Designing a nanobody against a Nostoc restriction endonuclease

The target is a restriction endonuclease from Nostoc: MNNIEYASQVLLELRSRTQLAKLPVVIATLRRISPYVFEELVLTCCFEQGWQIQRNFRYTCDGGIDGRVLILGKLYVIQVKRYADYISPKHIKDFVCCIEGEGANGGFFVHTGITGQLSKQLIRRPDKIILVSGQKLVNFVLGKQLKIVGITIPVKTVNSYQ

The starting nanobody, numbered sequentially along its chain: QVQLVETGGGLVQAGGSLRLSCAASGSTSRIYEMGWFRQAPGKEREFVATILWNIGRTYYADSVKGRFTISRDNGKNMVYLQMHSLKPEDTAIYYCAAAKALALYDPDGYSYWGQGTQVTVSS

Here is the predicted structure of the unmutated complex.
Amino acid sequence: MNNIEYASQVLLELRSRTQLAKLPVVIATLRRISPYVFEELVLTCCFEQGWQIQRNFRYTCDGGIDGRVLILGKLYVIQVKRYADYISPKHIKDFVCCIEGEGANGGFFVHTGITGQLSKQLIRRPDKIILVSGQKLVNFVLGKQLKIVGITIPVKTVNSYQ
Amino acid sequence: QVQLVETGGGLVQAGGSLRLSCAASGSTSRIYEMGWFRQAPGKEREFVATILWNIGRTYYADSVKGRFTISRDNGKNMVYLQMHSLKPEDTAIYYCAAAKALALYDPDGYSYWGQGTQVTVSS
């Protein structure tokens, strides 16, 4: 079973029962799968949001970016941290550099850990650095629509893909 | 194994409507997504519409958006394609397809295919 198929099967399982959809169970599940499966799971959820995704065909750190999406024609980069217990200011600063280096409109920082208060304080532009953790990550994984500051995405809009 | 059987094709005048049905049988518990593709003579198979099985979210090719509606009945393992405002350009063999992973417009991501049903739209 390849990483994309395995990620889709994990999503099916988590969505199959209400008891599996609780925050501690979802986070524990996401922490147990391989980092590459988690990257594909996040990209799958991005595609379910109606976003056009761009996969890396290498499961390595490609400048600290795990994927790219187009939302209403604007480029966003994705970084995923499966095992980060605590997200530091350095993680955020490095991610800002990745966003700028790609010429992106912003980025999604997805993690199963705890975002530190100093790291939260570095995020002055929540429409540029979008944290996806805690309950927001759980909702995202369960297929609920993410609400992004400054971006309105119709729930039933179908995007053309290249 | 999953078997897909399409029904509902036929001949219809331009501007008319048809509803295609696809019944899935066999090992259906791992289906992530089901959709429709079409192939006109001398053309490549093209994406029409797809639905994510577990959350019901739908996606459409630009050429059919607003005219076609994909829907599902999970209890009967059925997927439907309701087609309105049909044009001669919609004439094709329509294939039902199922995937065990997110596939959307990419036919290589679909593991199971039906035999197809002919839709012919006359002027």

All structures and binding outcomes here are computed predictions, and none comes from a measurement.

Binder residues Leu52 and Ile55, in CDR2, both rest against target Glu48. Does L52F/I55M tend to improve or spoil binding? It is predicted to do neither, so the starting design remains the incumbent. Phe52 meets target Phe47 and Met55 keeps Glu48, but the pose shifts and contacts with target Thr44 and Ser160 disappear, perhaps cancelling any gain.

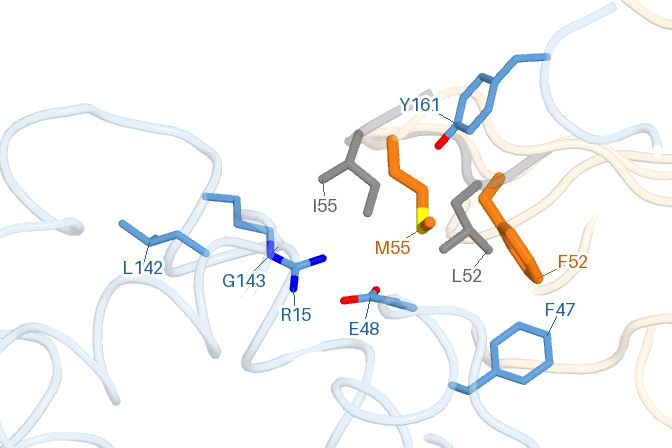
L52F/I55M near target Arg15, Phe47 and Glu48, with old side chains gray, new ones orange and target residues blue. Dashes in these pictures mark polar contacts in a single prediction; only those that persist from model to model count as bonds in the text.

In CDR2, Asn54 touches target Leu12, while Asp108 in CDR3 has no steady partner. Following N54S/D108S, how does the binder compare with the incumbent? It is predicted to bind better, and both mutations are kept. Ser54 lies against target Arg15, and binder Ile55 gains target Gly143, though some contacts near the target's C-terminus are lost. The smaller serine may fit better, or shedding a negative charge may help.

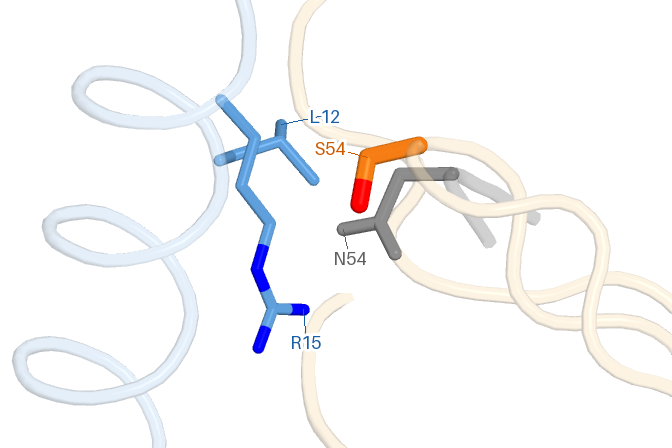
N54S with target Leu12 and Arg15.

Tyr32 in CDR1 contacts target Ser8, Leu11 and Leu12 and hydrogen-bonds to Arg15 and Glu48. In CDR3, Lys100 forms a salt bridge with target Glu5, and Ala101 sits against target Ile4 and Glu5. What would you expect from Y32M/K100Y/A101S? Expect much weaker binding, so the incumbent stays. No reliable pose emerges. Losing tyrosine's ring and hydroxyl is a plausible cause, though the other mutations may contribute.

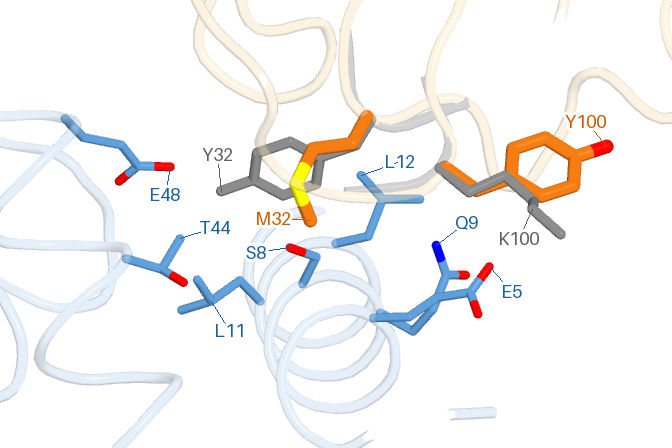
Y32M/K100Y laid onto the earlier pose, with target Glu5, Ser8, Leu12 and Glu48.

Binder Leu52 leans on target Glu48. What would L52V do to binding strength, if anything? Probably nothing, by the prediction, and it is not kept. Valine only grazes Glu48, and contacts with target Val158 and Ser160 lapse, suggesting that these add little.

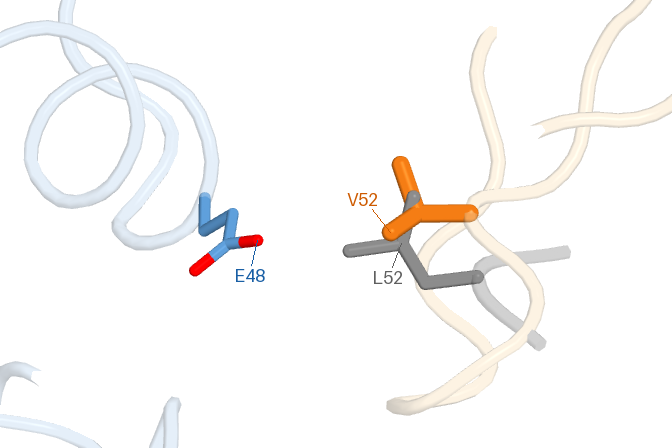
L52V with target Glu48.

Tyr105 in CDR3 lies against target Ser160 and Tyr161, hydrogen-bonding to the latter's backbone. What is the expected effect of Y105K? Essentially none, and the incumbent stands. Lysine finds no lasting partner, and the shifted binder gains contact with target Phe47 while losing contacts with Arg15. Tyrosine's hold on the target's tail seems dispensable.

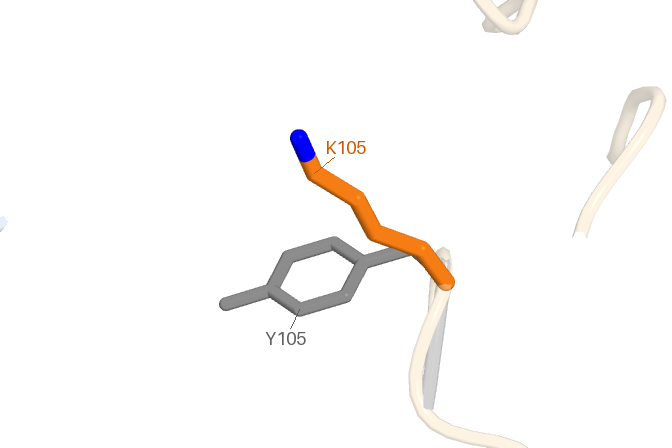
Y105K, with the old binder laid onto the new pose.

Glu33 in CDR1 makes no steady target contact. Would E33I be worth keeping? Yes, predicted binding improves, and it joins the incumbent. Ile33 has no steady contact either, but the pose shifts. Binder Tyr59 now rests on target Phe47 and hydrogen-bonds to its backbone, while some contacts with Arg15 and Gly143 are lost. The benefit looks indirect, perhaps from removing a negative charge near a site bearing target Glu48.

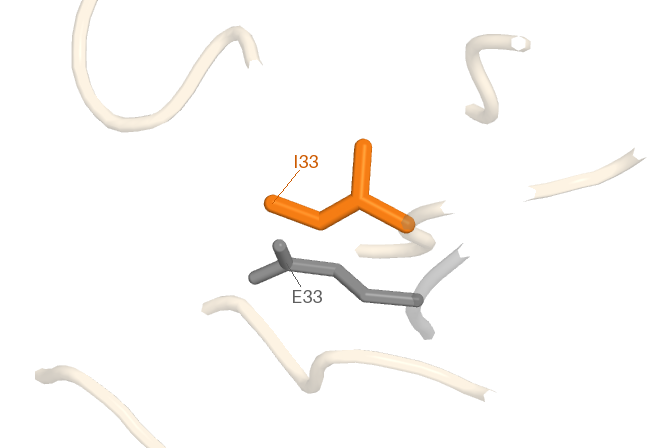
E33I in close-up.

Thr58 in CDR2 also lacks a steady partner. Does T58H tend to help or harm binding? Neither, in the prediction, so threonine stays. Histidine merely brushes target Ser160 and Tyr161, probably too lightly to matter.

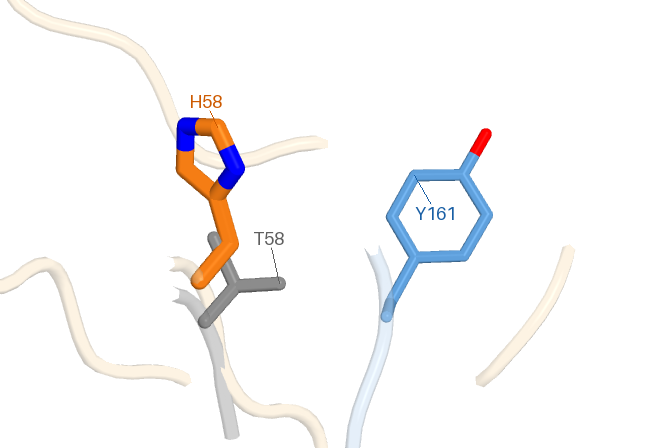
T58H with target Tyr161.

Leu104 in CDR3 touches target Phe47. Following L104N, how does the binder compare with the incumbent? It is predicted to bind better, and the mutation is carried forward. The pose shifts and the polar Asn104 has no steady partner, so the contacts do not explain the gain.

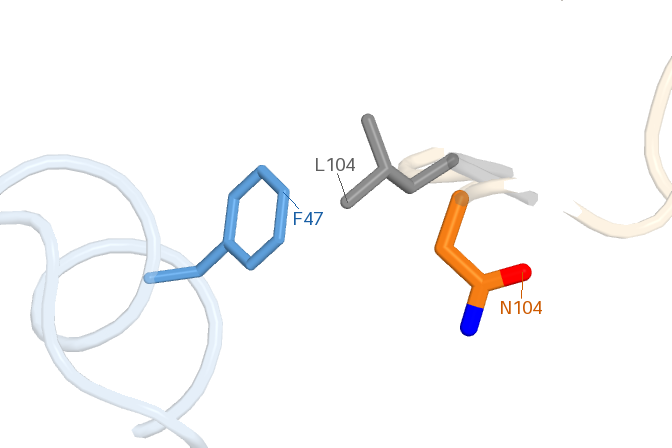
L104N with target Phe47.

Binder Tyr32 now contacts target Ser8, Leu12 and Thr44 and hydrogen-bonds to Glu48, while Leu102 in CDR3 sits against target Thr44 and Phe47. What would you expect from Y32F/L102Y? Expect weaker binding, so neither is kept. Both new rings retain the old packing, with Phe32 adding target Leu11 and Tyr102 adding target Ile4, but phenylalanine cannot hydrogen-bond to Glu48. That loss, or crowding at binder position 102, may be responsible.

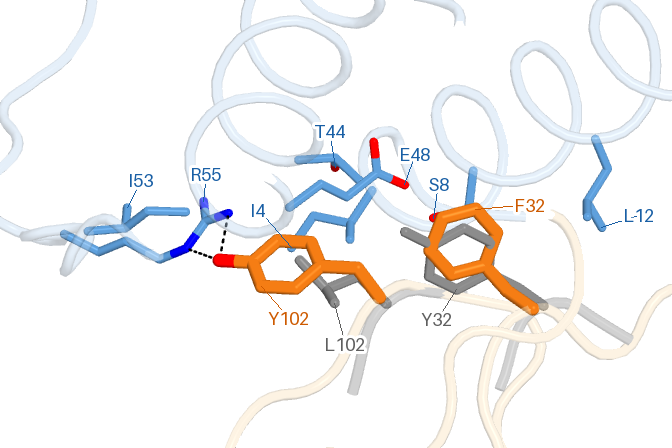
Y32F/L102Y with target Ile4, Ser8, Leu12, Thr44 and Glu48.

Binder Lys100 pairs its charge with target Glu5, and its backbone hydrogen-bonds to target Gln9. What would K100L do to binding strength? Probably nothing, as modelled, and lysine stays. Leucine keeps the backbone bond and still touches Glu5, while binder Arg30 takes over the salt bridge, which may compensate.

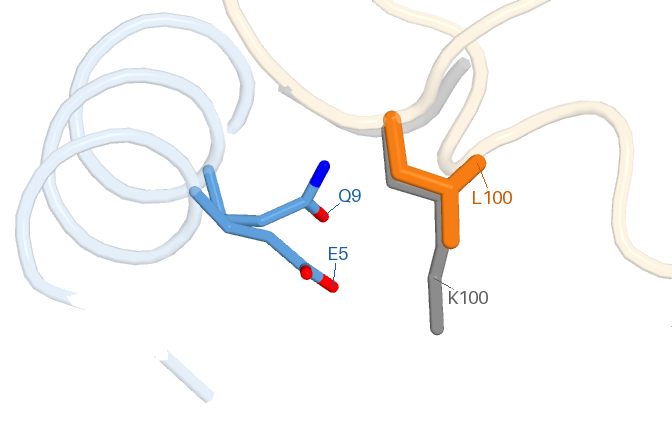
K100L with target Glu5 and Gln9.

Binder Tyr32, Ser54 and Tyr59 hydrogen-bond to target Glu48, Arg15 and the Phe47 backbone, respectively. What is the expected effect of Y32W/S54D/Y59F? It is expected to diminish binding greatly, and is dropped. The binder can no longer be placed with confidence. Aspartate could in principle suit Arg15, but both tyrosine hydroxyls are gone, and tryptophan may be too large.

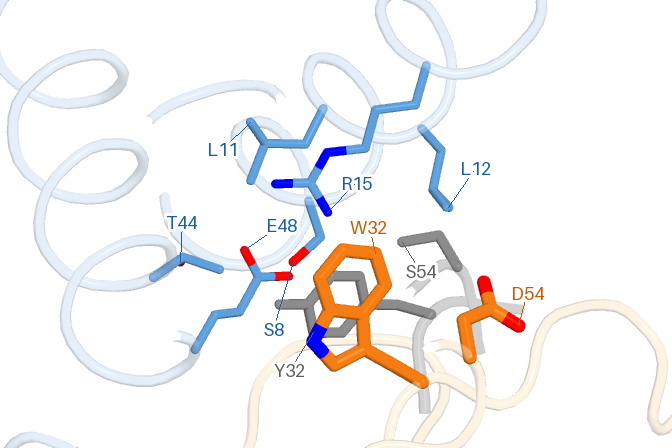
Y32W/S54D with target Leu12, Arg15, Thr44 and Glu48.

Binder Leu52 touches target Phe47 and Glu48, and Arg57 in CDR2 lies along Glu48, hydrogen-bonding to its backbone. Would L52A/R57T be worth keeping? Not especially, as predicted binding hardly changes, and the incumbent stays. Ala52 loses steady contact and Thr57 only skims target Glu48 and Lys156, while binder Ile33 reaches Phe47. Neither long side chain appears essential.

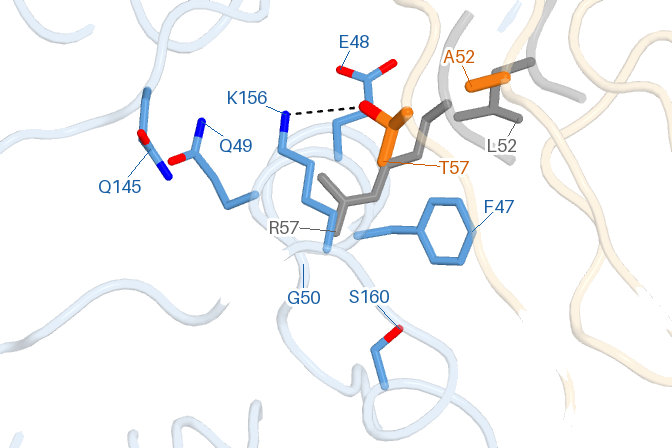
L52A/R57T with target Phe47, Glu48 and Lys156.

Binder Ile55 and Arg57 both contact target Glu48. Does I55N/R57Y tend to improve or spoil binding? It is predicted to spoil it, and is set aside. In a shifted pose, Asn55 scarcely reaches target Glu48 and Gly143, and Tyr57 moves to target Lys156 and Val158. Since Arg57 was replaceable before, losing isoleucine's nonpolar packing is a likely cause.

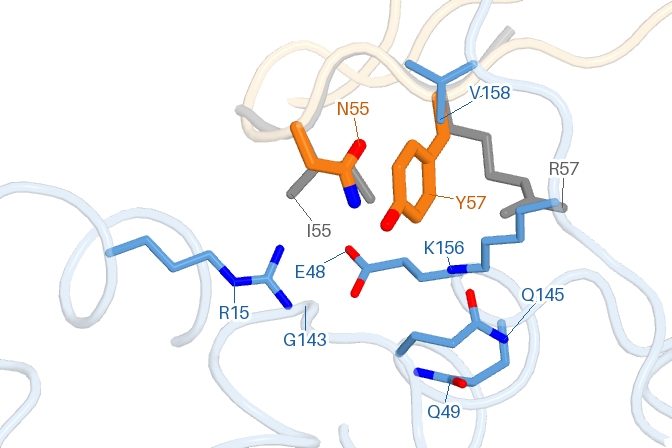
I55N/R57Y with target Glu48, Gly143, Lys156 and Val158.

In CDR2, Leu52 meets target Phe47 and Glu48, while Trp53 and Thr58 have no steady partners. Following L52V/W53R/T58V, how does the binder compare? It is predicted to bind better and becomes the incumbent. Both valines touch the target only lightly and Arg53 makes no steady contact, but binder Ile55 gains target Arg15 and Gly143. The loop may sit better, though no single mutation can be credited, and L52V alone was neutral earlier.

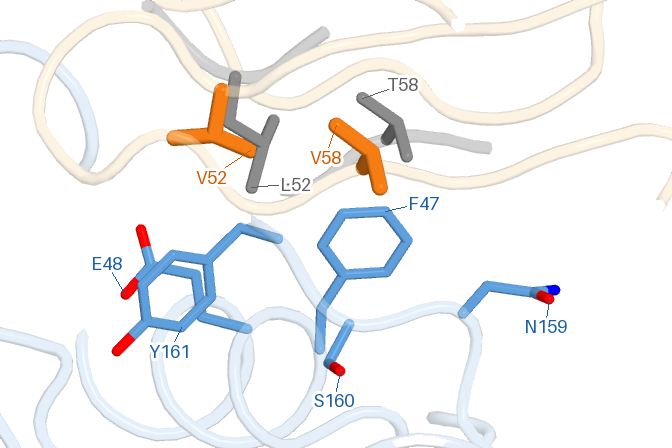
L52V/T58V with target Phe47, Glu48, Asn159 and Ser160.

Binder Ile55 now nestles among target Arg15, Glu48 and Gly143, and binder Arg57 bonds to the Glu48 backbone. What would you expect from I55Y/R57S? Expect far weaker binding, so the incumbent holds. Ser57 preserves the backbone bond, but Tyr55 leaves Arg15 and Glu48, lying against target Gly143, Lys144 and Lys156. The ring is probably too bulky for isoleucine's niche.

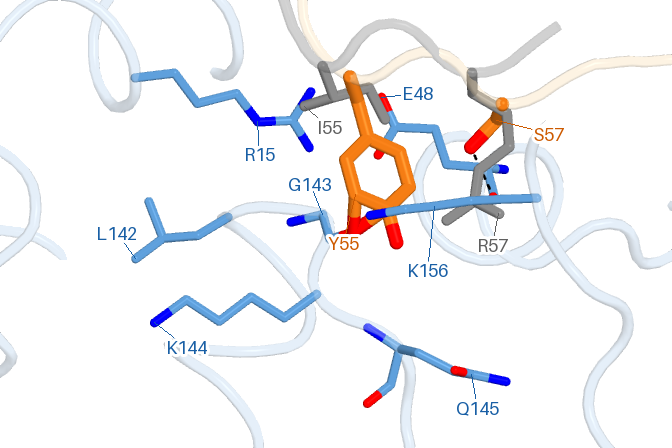
I55Y/R57S with target Arg15, Glu48, Gly143, Lys144 and Lys156.

Binder Tyr32 and Ile55 both engage target Glu48, and binder Ala101 fits against target Ile4 and Glu5. What would Y32R/I55L/A101I do to binding strength? It is predicted to weaken it sharply, and is not kept. Without a dependable pose the cause is uncertain, but arginine may not reproduce the ring's packing, and Ile101 may crowd the target helix.

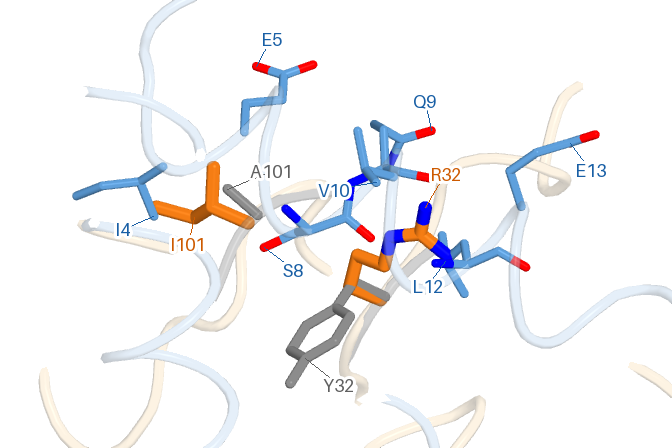
Y32R/A101I laid onto the earlier pose, with target Ile4, Glu5, Ser8 and Leu12.

Arg30 in CDR1 hydrogen-bonds to target Gln9, while binder Tyr59 and, by now, Asn104 touch target Phe47. What is the expected effect of R30W/Y59H/N104I? It is expected to diminish binding, and the incumbent remains. The pose shifts, and Trp30 holds Gln9 only through its backbone. His59 and Ile104 both touch Phe47, but the bond to its backbone is gone. The lost hydrogen bonds may explain the decline.

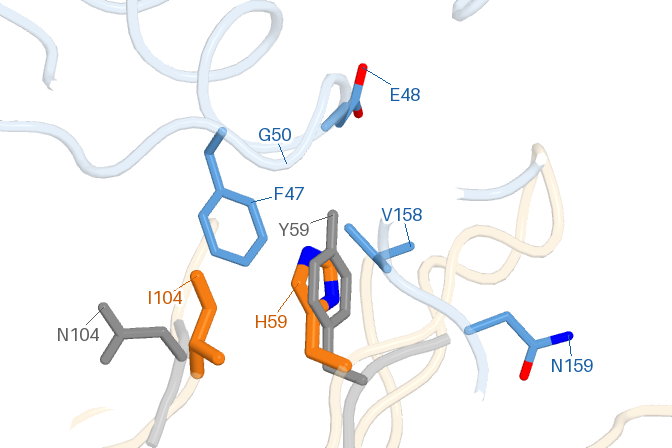
Y59H/N104I with target Phe47, Glu48 and Val158.

Ser29 in CDR1 just grazes target Leu12. Would S29G be worth keeping? Not especially, since predicted binding is about the same, and serine stays. Glycine makes the same faint contact, suggesting that the hydroxyl contributes little.

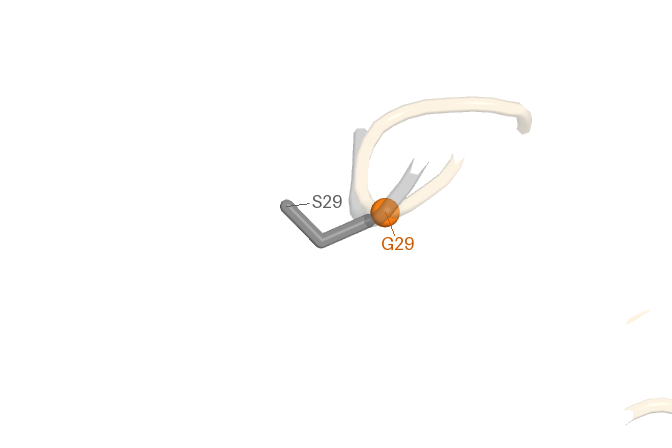
S29G in close-up.

The best design carries E33I/L52V/W53R/N54S/T58V/L104N/D108S. Its interface is modelled with confidence, and it is predicted to bind far better than the start.

Its sequence is: QVQLVETGGGLVQAGGSLRLSCAASGSTSRIYIMGWFRQAPGKEREFVATIVRSIGRVYYADSVKGRFTISRDNGKNMVYLQMHSLKPEDTAIYYCAAAKALANYDPSGYSYWGQGTQVTVSS

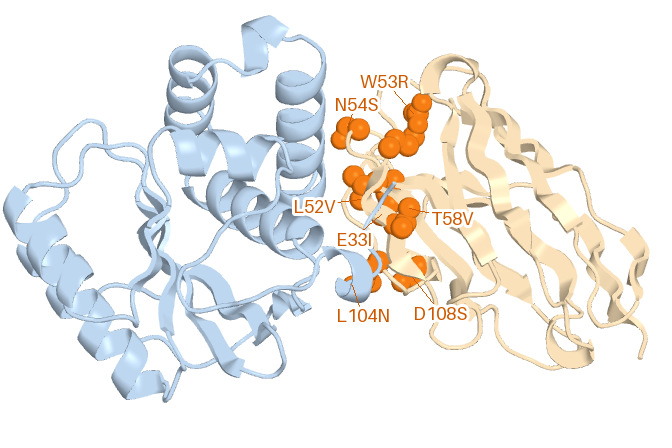
The final complex, with the target pale blue, the binder pale orange and side chains that differ from the start as orange spheres.

What does this target want from a binder? The predictions favor tyrosine at binder position 32, its ring against target Ser8, Leu12 and Thr44 and its hydroxyl on Glu48. In CDR2, they favor a small polar Ser54 at target Arg15, a medium nonpolar Ile55 among target Arg15, Glu48 and Gly143, and Tyr59 both packing and hydrogen-bonding at target Phe47. In CDR3, compact Ala101 fits target Ile4 and Glu5, and aliphatic Leu102 covers target Thr44 and Phe47. Binder Arg30 and the backbone of position 100 hold target Gln9.

Binder positions 29, 52, 57, 58, 100 and 105 tolerate at least some substitutions, and the predicted gains come mostly from around the main contacts, often with a loss of negative charge or an added positive one. The predictions argue against replacing Tyr32 or Tyr59, putting polar or aromatic side chains at 55, and enlarging 101 or 102, although each of these warnings rests on mutations made in combination.